Mutating an antibody Fv against PurS

The starting design is an antibody Fv that sits against PurS, a phosphoribosylformylglycinamidine synthase subunit from Cyanobacteriota, mainly through its heavy CDR3 loop. The structures and binding effects described here may be plausible, but all are computed and none is measured.

Target sequence: MSQKFNSRVYVTLRPSVLDTAGTAVESGLHQLGYQGVENVRIGKYIELSITAANKEEADQQLHAMCDQLLANPVIENYCFELIPVEE

Starting design: VH: QVQLVQSGAEVKKPGASVKVSCKASGYTSKKSLFSWVRQAPGQGIEWMGWIDPDGTITNYAQKVQGRVTMTTDRSTSTAYMDLRSLRSDDTAVYYCARDESYKSSSYISLELMGVWGQGTTVTVSS VL: DVVMTQSPLSLPVTLGQPASISCRSSQSLVDFFGYTELNWFQQRPGQSPRRLIYKGSNRASGVPDRFSGSGSGTDFTLKISRVEAEDVGFYYCMQDMYDQITFGGGTKVEIK

Here is the predicted structure of the unmutated complex.
């Protein structure tokens, strides 16, 4: 029997990787007067649904999709949520 | 079975340059950083920088910025570290290392310097 | 740059006894998600370094369970519950929280 899962995927740069887009946003916020803002980091949020036999299989598929496409495996970390969809 | 094999020992005079190679084998993925560190005789470990496997993103340690260039050859899975204007205090064992990943349920952890080369001794003397 | 301070510099130990190595950072190593970006490496005499611990407390693949890491924020400890002869060598902490990667100065573990 197969089951549908909704997933939220969070992709962020590794902490030690410089985030030039985040640095630019931080500078812009400082120019707008928000001097207390620091450590701005920009990532990706991806929503998707998958069908798999069980949650373990869905987890394995999400890891593969992240490794192959959804994240840059050199400089980005990822985590995700899997939520069963009741039919 | 990931292996990193570095080029052989070098003896250089002050003012010269050295280029150390690091060839990765046994990887099924070309998706990890090459990191470079060095260790002077009787001293601790000093980070020099890293480069992505496509050679497009680098990060150098401030101490060697301007004297170091890191490159890659994707077709041979080889990284290179070129250190210019050598001084006697550049005498060290130079190591390359590559990332290691640890997967758990719904999460991946990318960790610098999981697999290390054998080291390359560079001696700078007049 | 983040300064990583290790103590002791030299740690003479007795076989079969516990050992403890301290590492302190000049800045917090906790990332936005609460993970600790602190690593421990071992360098046996004449060998390349190898990872023992990642993310403050997780053992790397193939590392015996007698090694454990702990700590929070800026104060970290590596423990060896029962020292074996093969544990002789240097131990280094390293932070990868910031773009300038820094190592501690090292701790030499030797048998009394």
């Amino acid at each position: 029997m197969s089951q549908k899962f909704n997933s939220r995927v969070y992709v962020t740069l590794r902490p030690s990787v410089l985030d030039t887009a985040g640095t630019a946003v931080e500078s812009g916020l400082h120019q707008l007067g928000y001097q207390g803002v620091e450590n701005v980091r920009i990532g990706k949020y991806i929503e998707l649904s998958i069908t798999a036999a069980n949650k373990e299989e869905a987890d394995q598929q999400l890891h593969a999709m992240c490794d192959q496409l959804l994240a840059n495996p050199v400089i980005e970390n990822y985590c995700f949520e899997l939520i069963p969809v009741e039919e | 079975q990931v292996q990193l094999v570095q080029s052989g020992a070098e003896v250089k005079k002050p003012g010269a340059s050295v280029k150390v190679s690091c060839k990765a084998s046994g990887y099924t993925s070309k998706k990890s950083l090459f990191s470079w560190v060095r260790q002077a005789p009787g001293q601790g470990i000093e980070w020099m920088g890293w480069i992505d496997p496509d050679g497009t993103i680098t990060n150098y340690a401030q101490k060697v910025q301007g004297r170091v260039t890191m490159t890659t050859d994707r077709s041979t899975s080889t990284a290179y570290m070129d250190l210019r204007s050598l001084r006697s205090d550049d005498t060290a064992v130079y190591y390359c290392a590559r990332d290691e990943s640890y997967k758990s349920s719904s999460y991946i952890s990318l960790e610098l310097m999981g697999v290390w080369g054998q080291g390359t001794t560079v001696t700078v003397s007049s | 740059d983040v300064v990583m301070t290790q103590s002791p510099l030299s740690l003479p130990v007795t076989l079969g006894q516990p050992a403890s190595i301290s590492c302190r950072s000049s800045q917090s190593l906790v990332d936005f998600f609460g993970y600790t970006e602190l690593n421990w490496f071992q360098q046996r005499p004449g060998q390349s370094p190898r990872r023992l611990i990642y993310k403050g407390s997780n053992r790397a693949s193939g590392v015996p369970d007698r090694f454990s890491g702990s700590g929070s924020g800026t104060d970290f400890t590596l423990k060896i519950s029962r020292v074996e002869a093969e544990d002789v060598g240097f131990y280094y902490c390293m932070q990868d929280m910031y773009d300038q990667i820094t190592f501690g100065g090292g701790t030499k573990v030797e048998i009394k």

Numbering runs sequentially along each chain, and binder residues are labeled heavy or light. Heavy CDR3 pairs backbone to backbone with the target strand at Tyr78 and Phe80, and also meets the target helix carrying Asp59, His63 and Asp67. Heavy Asp99 forms a salt bridge with target Arg14, while heavy Lys31, Leu33 and Pro53 cover the target loop at Pro73 and Val74. Light Phe33 and Glu37 rest against target Thr12 and Pro15, respectively. Each step mutates the current lead, the best design so far.

When heavy Ser32Met and heavy Ser106Glu are modeled together, the complex is about as stable as before. CDR1 position 32 makes no lasting contact either way. In CDR3, Glu106 keeps the backbone bonds, trading serine's side-chain hydrogen bond to target Asp59 for a salt bridge with target Lys55 and a bond to the target Leu82 backbone. These bring no net gain, and the starting design remains the lead.

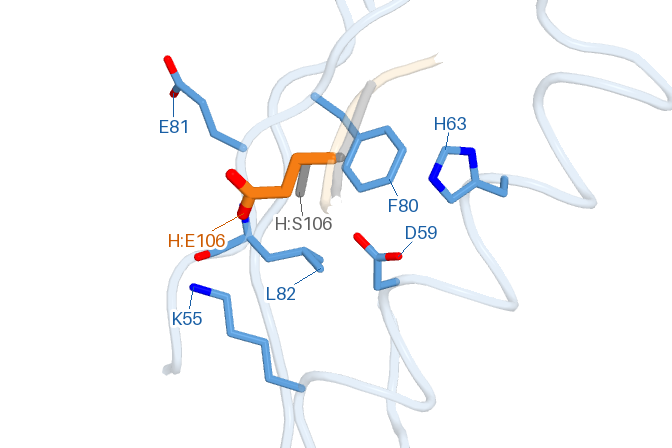
Heavy Ser106Glu near target Lys55, Asp59, Phe80 and Leu82, with the old side chain gray, the new one orange and target residues blue. Dashes in these pictures mark polar contacts in a single prediction; the discussion ignores those that don't recur across predictions.

Heavy Ile108Val leaves the predicted hold on the target looser than the current lead's. Ile108 lies against target Tyr78 and pairs with its backbone, whereas the valine variant cannot be placed reliably. The shorter side chain may cover the aromatic ring less well. Isoleucine stays.

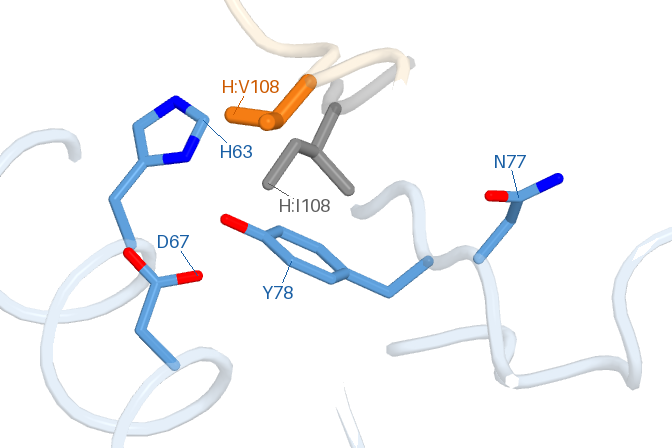
Heavy Ile108Val near target His63, Asp67, Asn77 and Tyr78.

Versus the current lead, the variant with heavy Ser106Ala and light Asp96Glu is predicted to be the stronger binder. Ala106 gives up the side-chain bond to target Asp59 but keeps its backbone bonds and its contact with target Phe80, so the hydroxyl appears dispensable. Light Glu96, in CDR3, grazes target Arg14 as well as Pro15 and Ser16. The credit cannot be divided, and both mutations are carried forward.

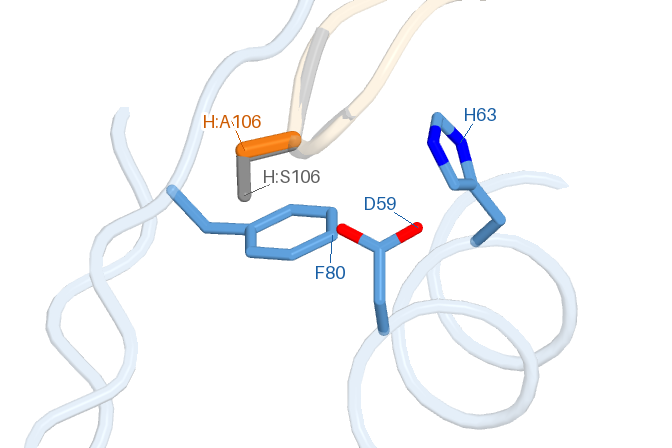
Heavy Ser106Ala near target Asp59, His63 and Phe80.

Relative to the current lead, heavy Leu110Ile seems to leave modeled complex formation unaffected. Like leucine, this CDR3 isoleucine rests against target Arg14. It also reaches target Pro73, and heavy Ile57 meets target Ile75, but the added nonpolar contact apparently buys little. The lead is unchanged.

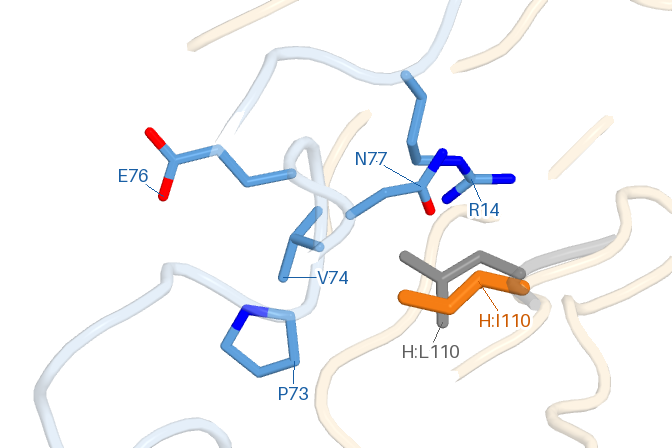
Heavy Leu110Ile near target Arg14, Pro73 and Val74.

Light Tyr98Val behaves as a compromised binder in the prediction. This CDR3 tyrosine only brushes target Ser16, yet with valine the binding arrangement becomes uncertain. So faint a contact does not explain the loss. Tyrosine is retained.

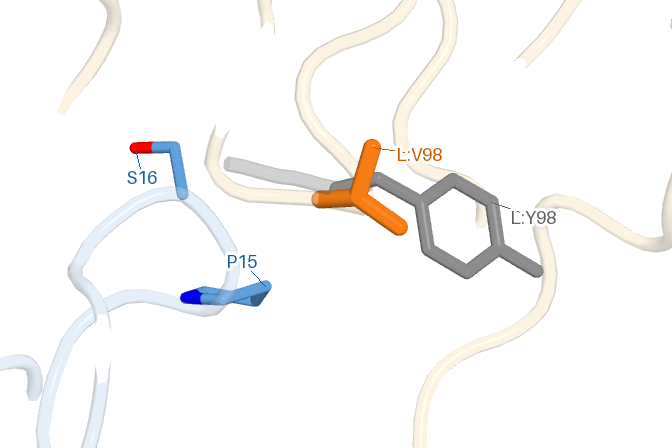
Light Tyr98Val near target Pro15 and Ser16.

Per the model, heavy Trp50Phe with heavy Ser105Ala probably does not alter affinity. In CDR2, Phe50 keeps tryptophan's contact with target Val17 and adds Ser16. In CDR3, Ala105 loses serine's hydrogen bond to target Asp59. The changes may be minor or may cancel, and neither is adopted.

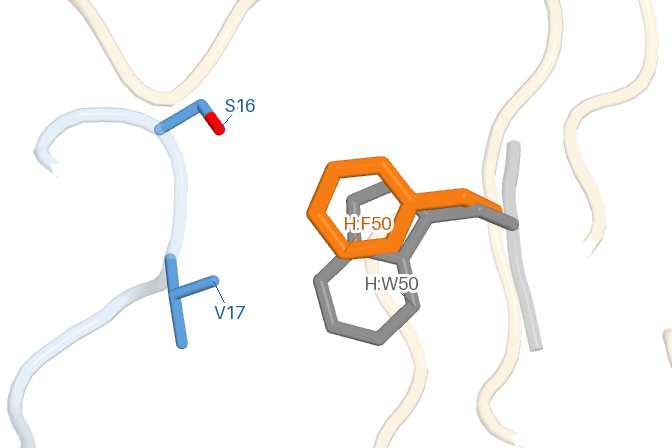
Heavy Trp50Phe near target Ser16 and Val17.

When heavy Asp99Ser is modeled, the complex is destabilized. Asp99, at the base of CDR3, pairs with the positive charge of target Arg14. Serine is neutral and shorter, and the variant has no dependable placement, which suggests that the salt bridge helps anchor the loop. Aspartate stays.

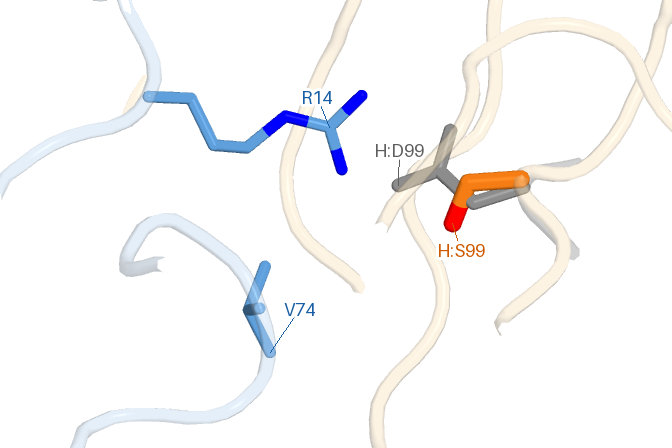
Heavy Asp99Ser near target Arg14 and Val74.

Heavy Leu110His leaves the predicted hold on the target tighter. Histidine keeps leucine's contact with target Arg14, adds target Pro73 and Asn77, and hydrogen-bonds to the Pro73 backbone, while its own backbone bonds to Asn77. Isoleucine also reached Pro73 without benefit, so the polar bonds are the likelier explanation. This variant becomes the current lead.

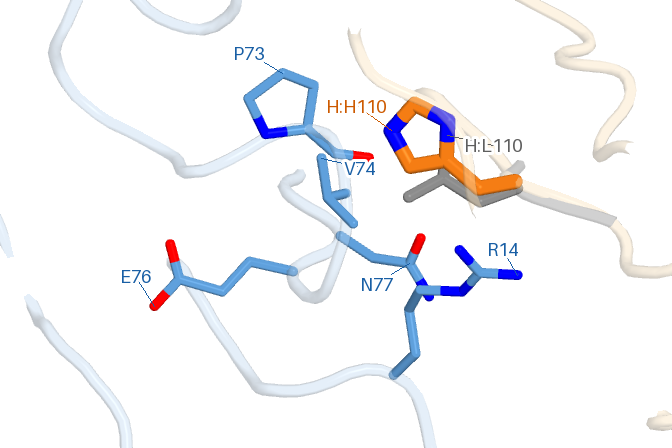
Heavy Leu110His near target Arg14, Pro73 and Asn77.

Against that lead, the variant with heavy Tyr107Ser and heavy Ile108Lys is expected to bind more strongly. Ser107 settles against target Cys79, which tyrosine only skimmed. Lys108 preserves the backbone pairing and side-chain contact with target Tyr78, and its charged tip reaches target Asp67. Heavy Lys103 loses its own bridge to Asp67, and heavy His110 its close fit against target Asn77. Lysine's length plausibly suits a site where valine fared worse, though its contribution is not isolated. Both mutations are kept.

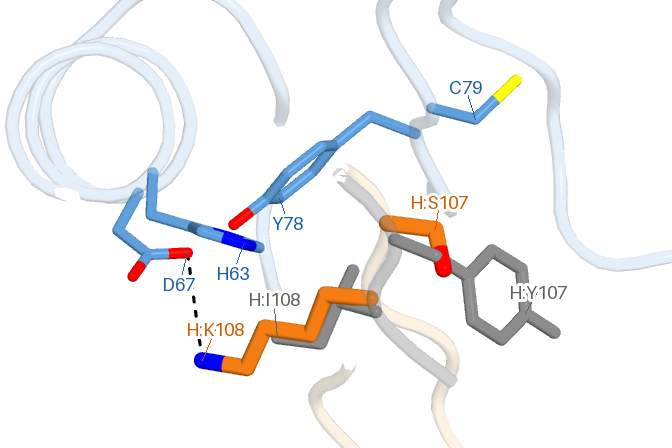
Heavy Ile108Lys and Tyr107Ser near target Asp67, Tyr78 and Cys79.

Relative to the current lead, heavy Leu33Glu seems to strongly disfavor complex formation in the model. Leu33, in CDR1, makes a hydrophobic contact with target Val74, and the glutamate variant finds no convincing fit. Burying a charge against valine would be costly, which probably accounts for the result. Leucine stays.

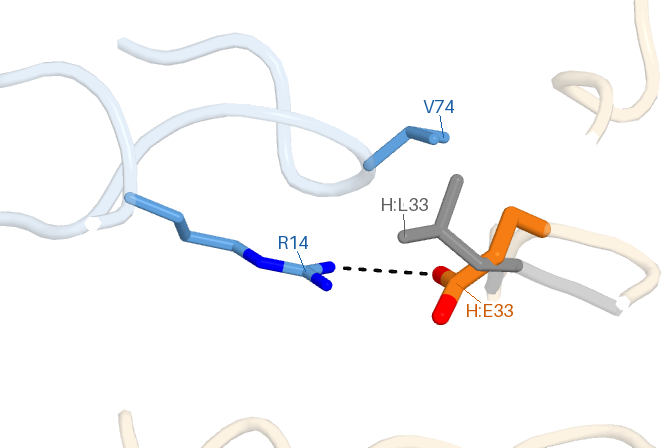
Heavy Leu33Glu near target Arg14 and Val74.

The variant with heavy Ser105Arg and light Asp99Glu behaves as an improved binder in the prediction. In the current lead, heavy Ser105 only grazes the target helix; Arg105 bonds to target His63 through its backbone, with no salt bridge seen. Light Glu99, in CDR3, reaches target Leu18, where aspartate merely brushed Ser16. Heavy His110 gains a bond to the target Glu76 backbone, while heavy Ala106 loses its bond to target Asp59. Either mutation could be responsible, and both enter the lead.

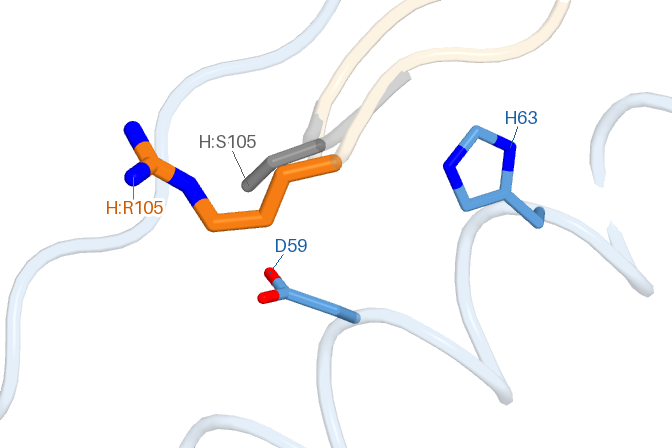
Heavy Ser105Arg near target Asp59 and His63.

Per the model, heavy Tyr102Glu with light Met97Trp probably lowers affinity sharply. Heavy position 102 has no persistent target contact before or after. Light Trp97, in CDR3, presses on target Pro15, which methionine hardly met. Heavy Trp50 and Asn59 gain bonds to target Ser16 and heavy Leu33 meets target Arg14, but heavy His110 leaves target Pro73. The bulky ring may shift the interface, though the glutamate could also be at fault. Both are dropped.

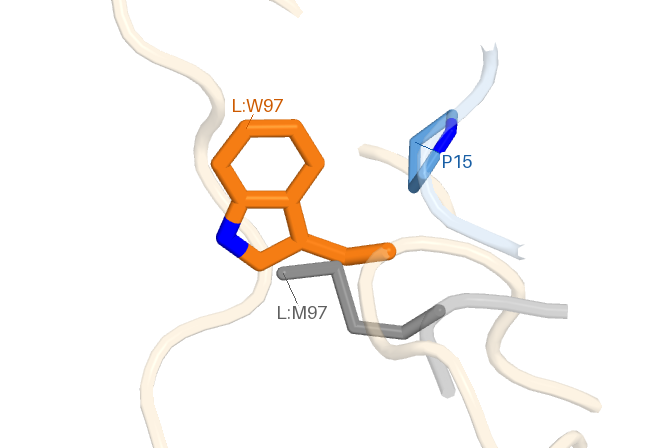
Light Met97Trp near target Pro15.

When light Tyr35Asn is modeled, the stability of the complex is essentially unaffected. Neither side chain at this CDR1 position stays in contact with the target, which fits the result. The lead keeps its tyrosine.

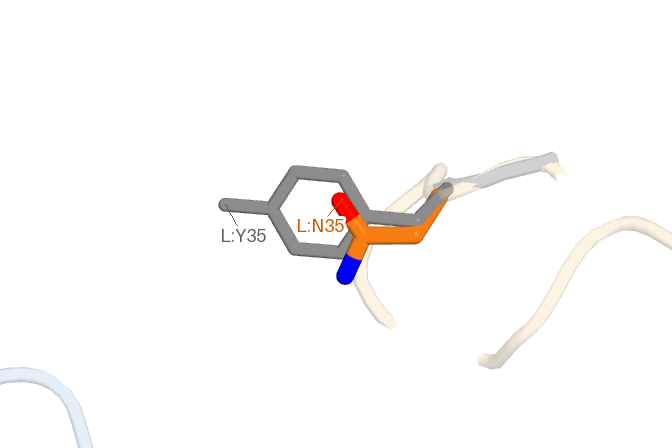
Light Tyr35Asn, with no target residue close enough to draw.

Light Glu37Leu with light Met97Trp leaves the predicted hold looser. Leu37 touches target Pro15 as glutamate did, and Trp97 again presses on that proline. Heavy Trp50 again bonds to target Ser16 and heavy Leu33 meets target Arg14, while heavy His110 loses its bond to the target Glu76 backbone. Both Trp97 variants disturb His110, making tryptophan a suspect, although it is never tested alone. The lead stands.

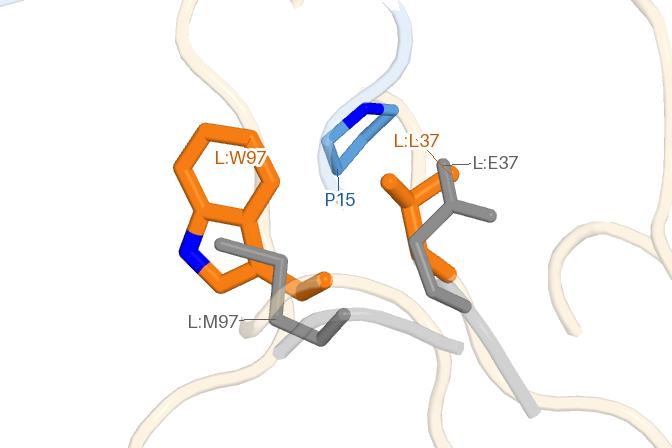
Light Met97Trp and Glu37Leu near target Pro15.

Versus the current lead, the variant with heavy Leu33Lys and heavy Ala106Leu is predicted to be a far weaker binder. Leu33 had covered target Val74 and Ala106 had paired with target Phe80, but now the complex cannot be modeled with confidence. Given the glutamate result, a charge at position 33 may be enough to explain this, so leucine at 106 cannot be judged separately. Neither is kept.

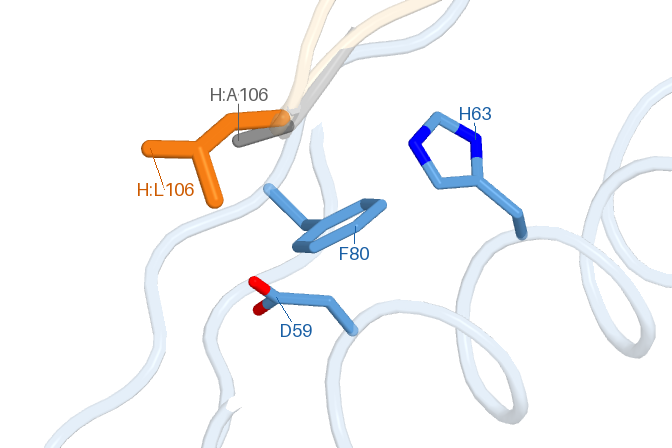
Heavy Ala106Leu near target Asp59, His63 and Phe80.

Relative to the current lead, heavy Ser101Pro seems to disfavor modeled complex formation. Neither residue holds on to the target, yet heavy His110 loses its contact with target Pro73 and its bond to the target Glu76 backbone. Proline restricts the backbone and may reshape CDR3 from a distance. Serine stays.

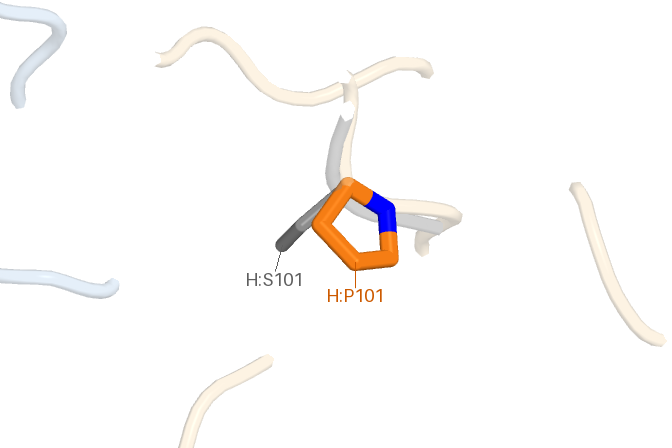
Heavy Ser101Pro, with no target residue close enough to draw.

The variant with heavy Ser32Lys and heavy Ser104Asn is predicted to behave as a binder equivalent to the current lead. Position 32 only skims target Val74 with either side chain. Position 104 bonds to target His63 through its backbone, which asparagine does just as serine did. The lead is unchanged.

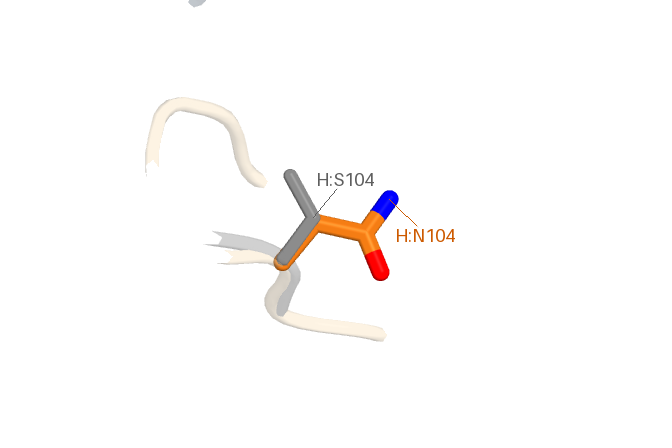
Heavy Ser104Asn, with no target residue drawn.

The best design overall carries heavy Ser105Arg, Ser106Ala, Tyr107Ser, Ile108Lys and Leu110His, with light Asp96Glu and Asp99Glu. It is predicted to bind far better than the starting design, though its modeled interface is only moderately certain.

Final design: VH: QVQLVQSGAEVKKPGASVKVSCKASGYTSKKSLFSWVRQAPGQGIEWMGWIDPDGTITNYAQKVQGRVTMTTDRSTSTAYMDLRSLRSDDTAVYYCARDESYKSRASKSHELMGVWGQGTTVTVSS VL: DVVMTQSPLSLPVTLGQPASISCRSSQSLVDFFGYTELNWFQQRPGQSPRRLIYKGSNRASGVPDRFSGSGSGTDFTLKISRVEAEDVGFYYCMQEMYEQITFGGGTKVEIK

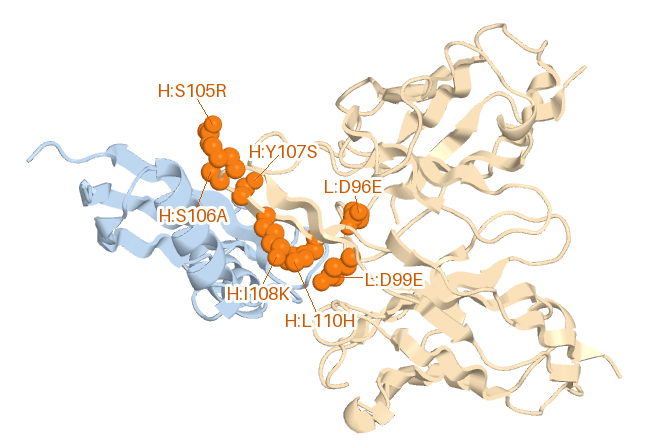
The whole final complex, with the target pale blue, the binder pale orange and side chains that differ from the start as orange spheres.

For this target, the predictions favor a heavy CDR3 whose backbone pairs with target Tyr78 and Phe80 and bonds to target His63. Alanine suffices at heavy 106, while heavy 108 appears to need enough length to cover target Tyr78, with lysine also reaching target Asp67. They favor an acidic heavy 99 against target Arg14, a hydrophobic heavy 33 against target Val74, and histidine at heavy 110 to hydrogen-bond with the target backbone at Pro73 and Glu76. Serine at heavy 107, arginine at heavy 105 and glutamates at light 96 and 99 belong to favored pairs, so their individual value is unknown.

The predictions argue against a charge at heavy 33, serine at heavy 99, proline at heavy 101, valine at heavy 108 or light 98, and probably tryptophan at light 97. Added contacts alone are a poor guide here: the favored designs keep Arg14 paired, Val74 covered and heavy CDR3 aligned along the target strand.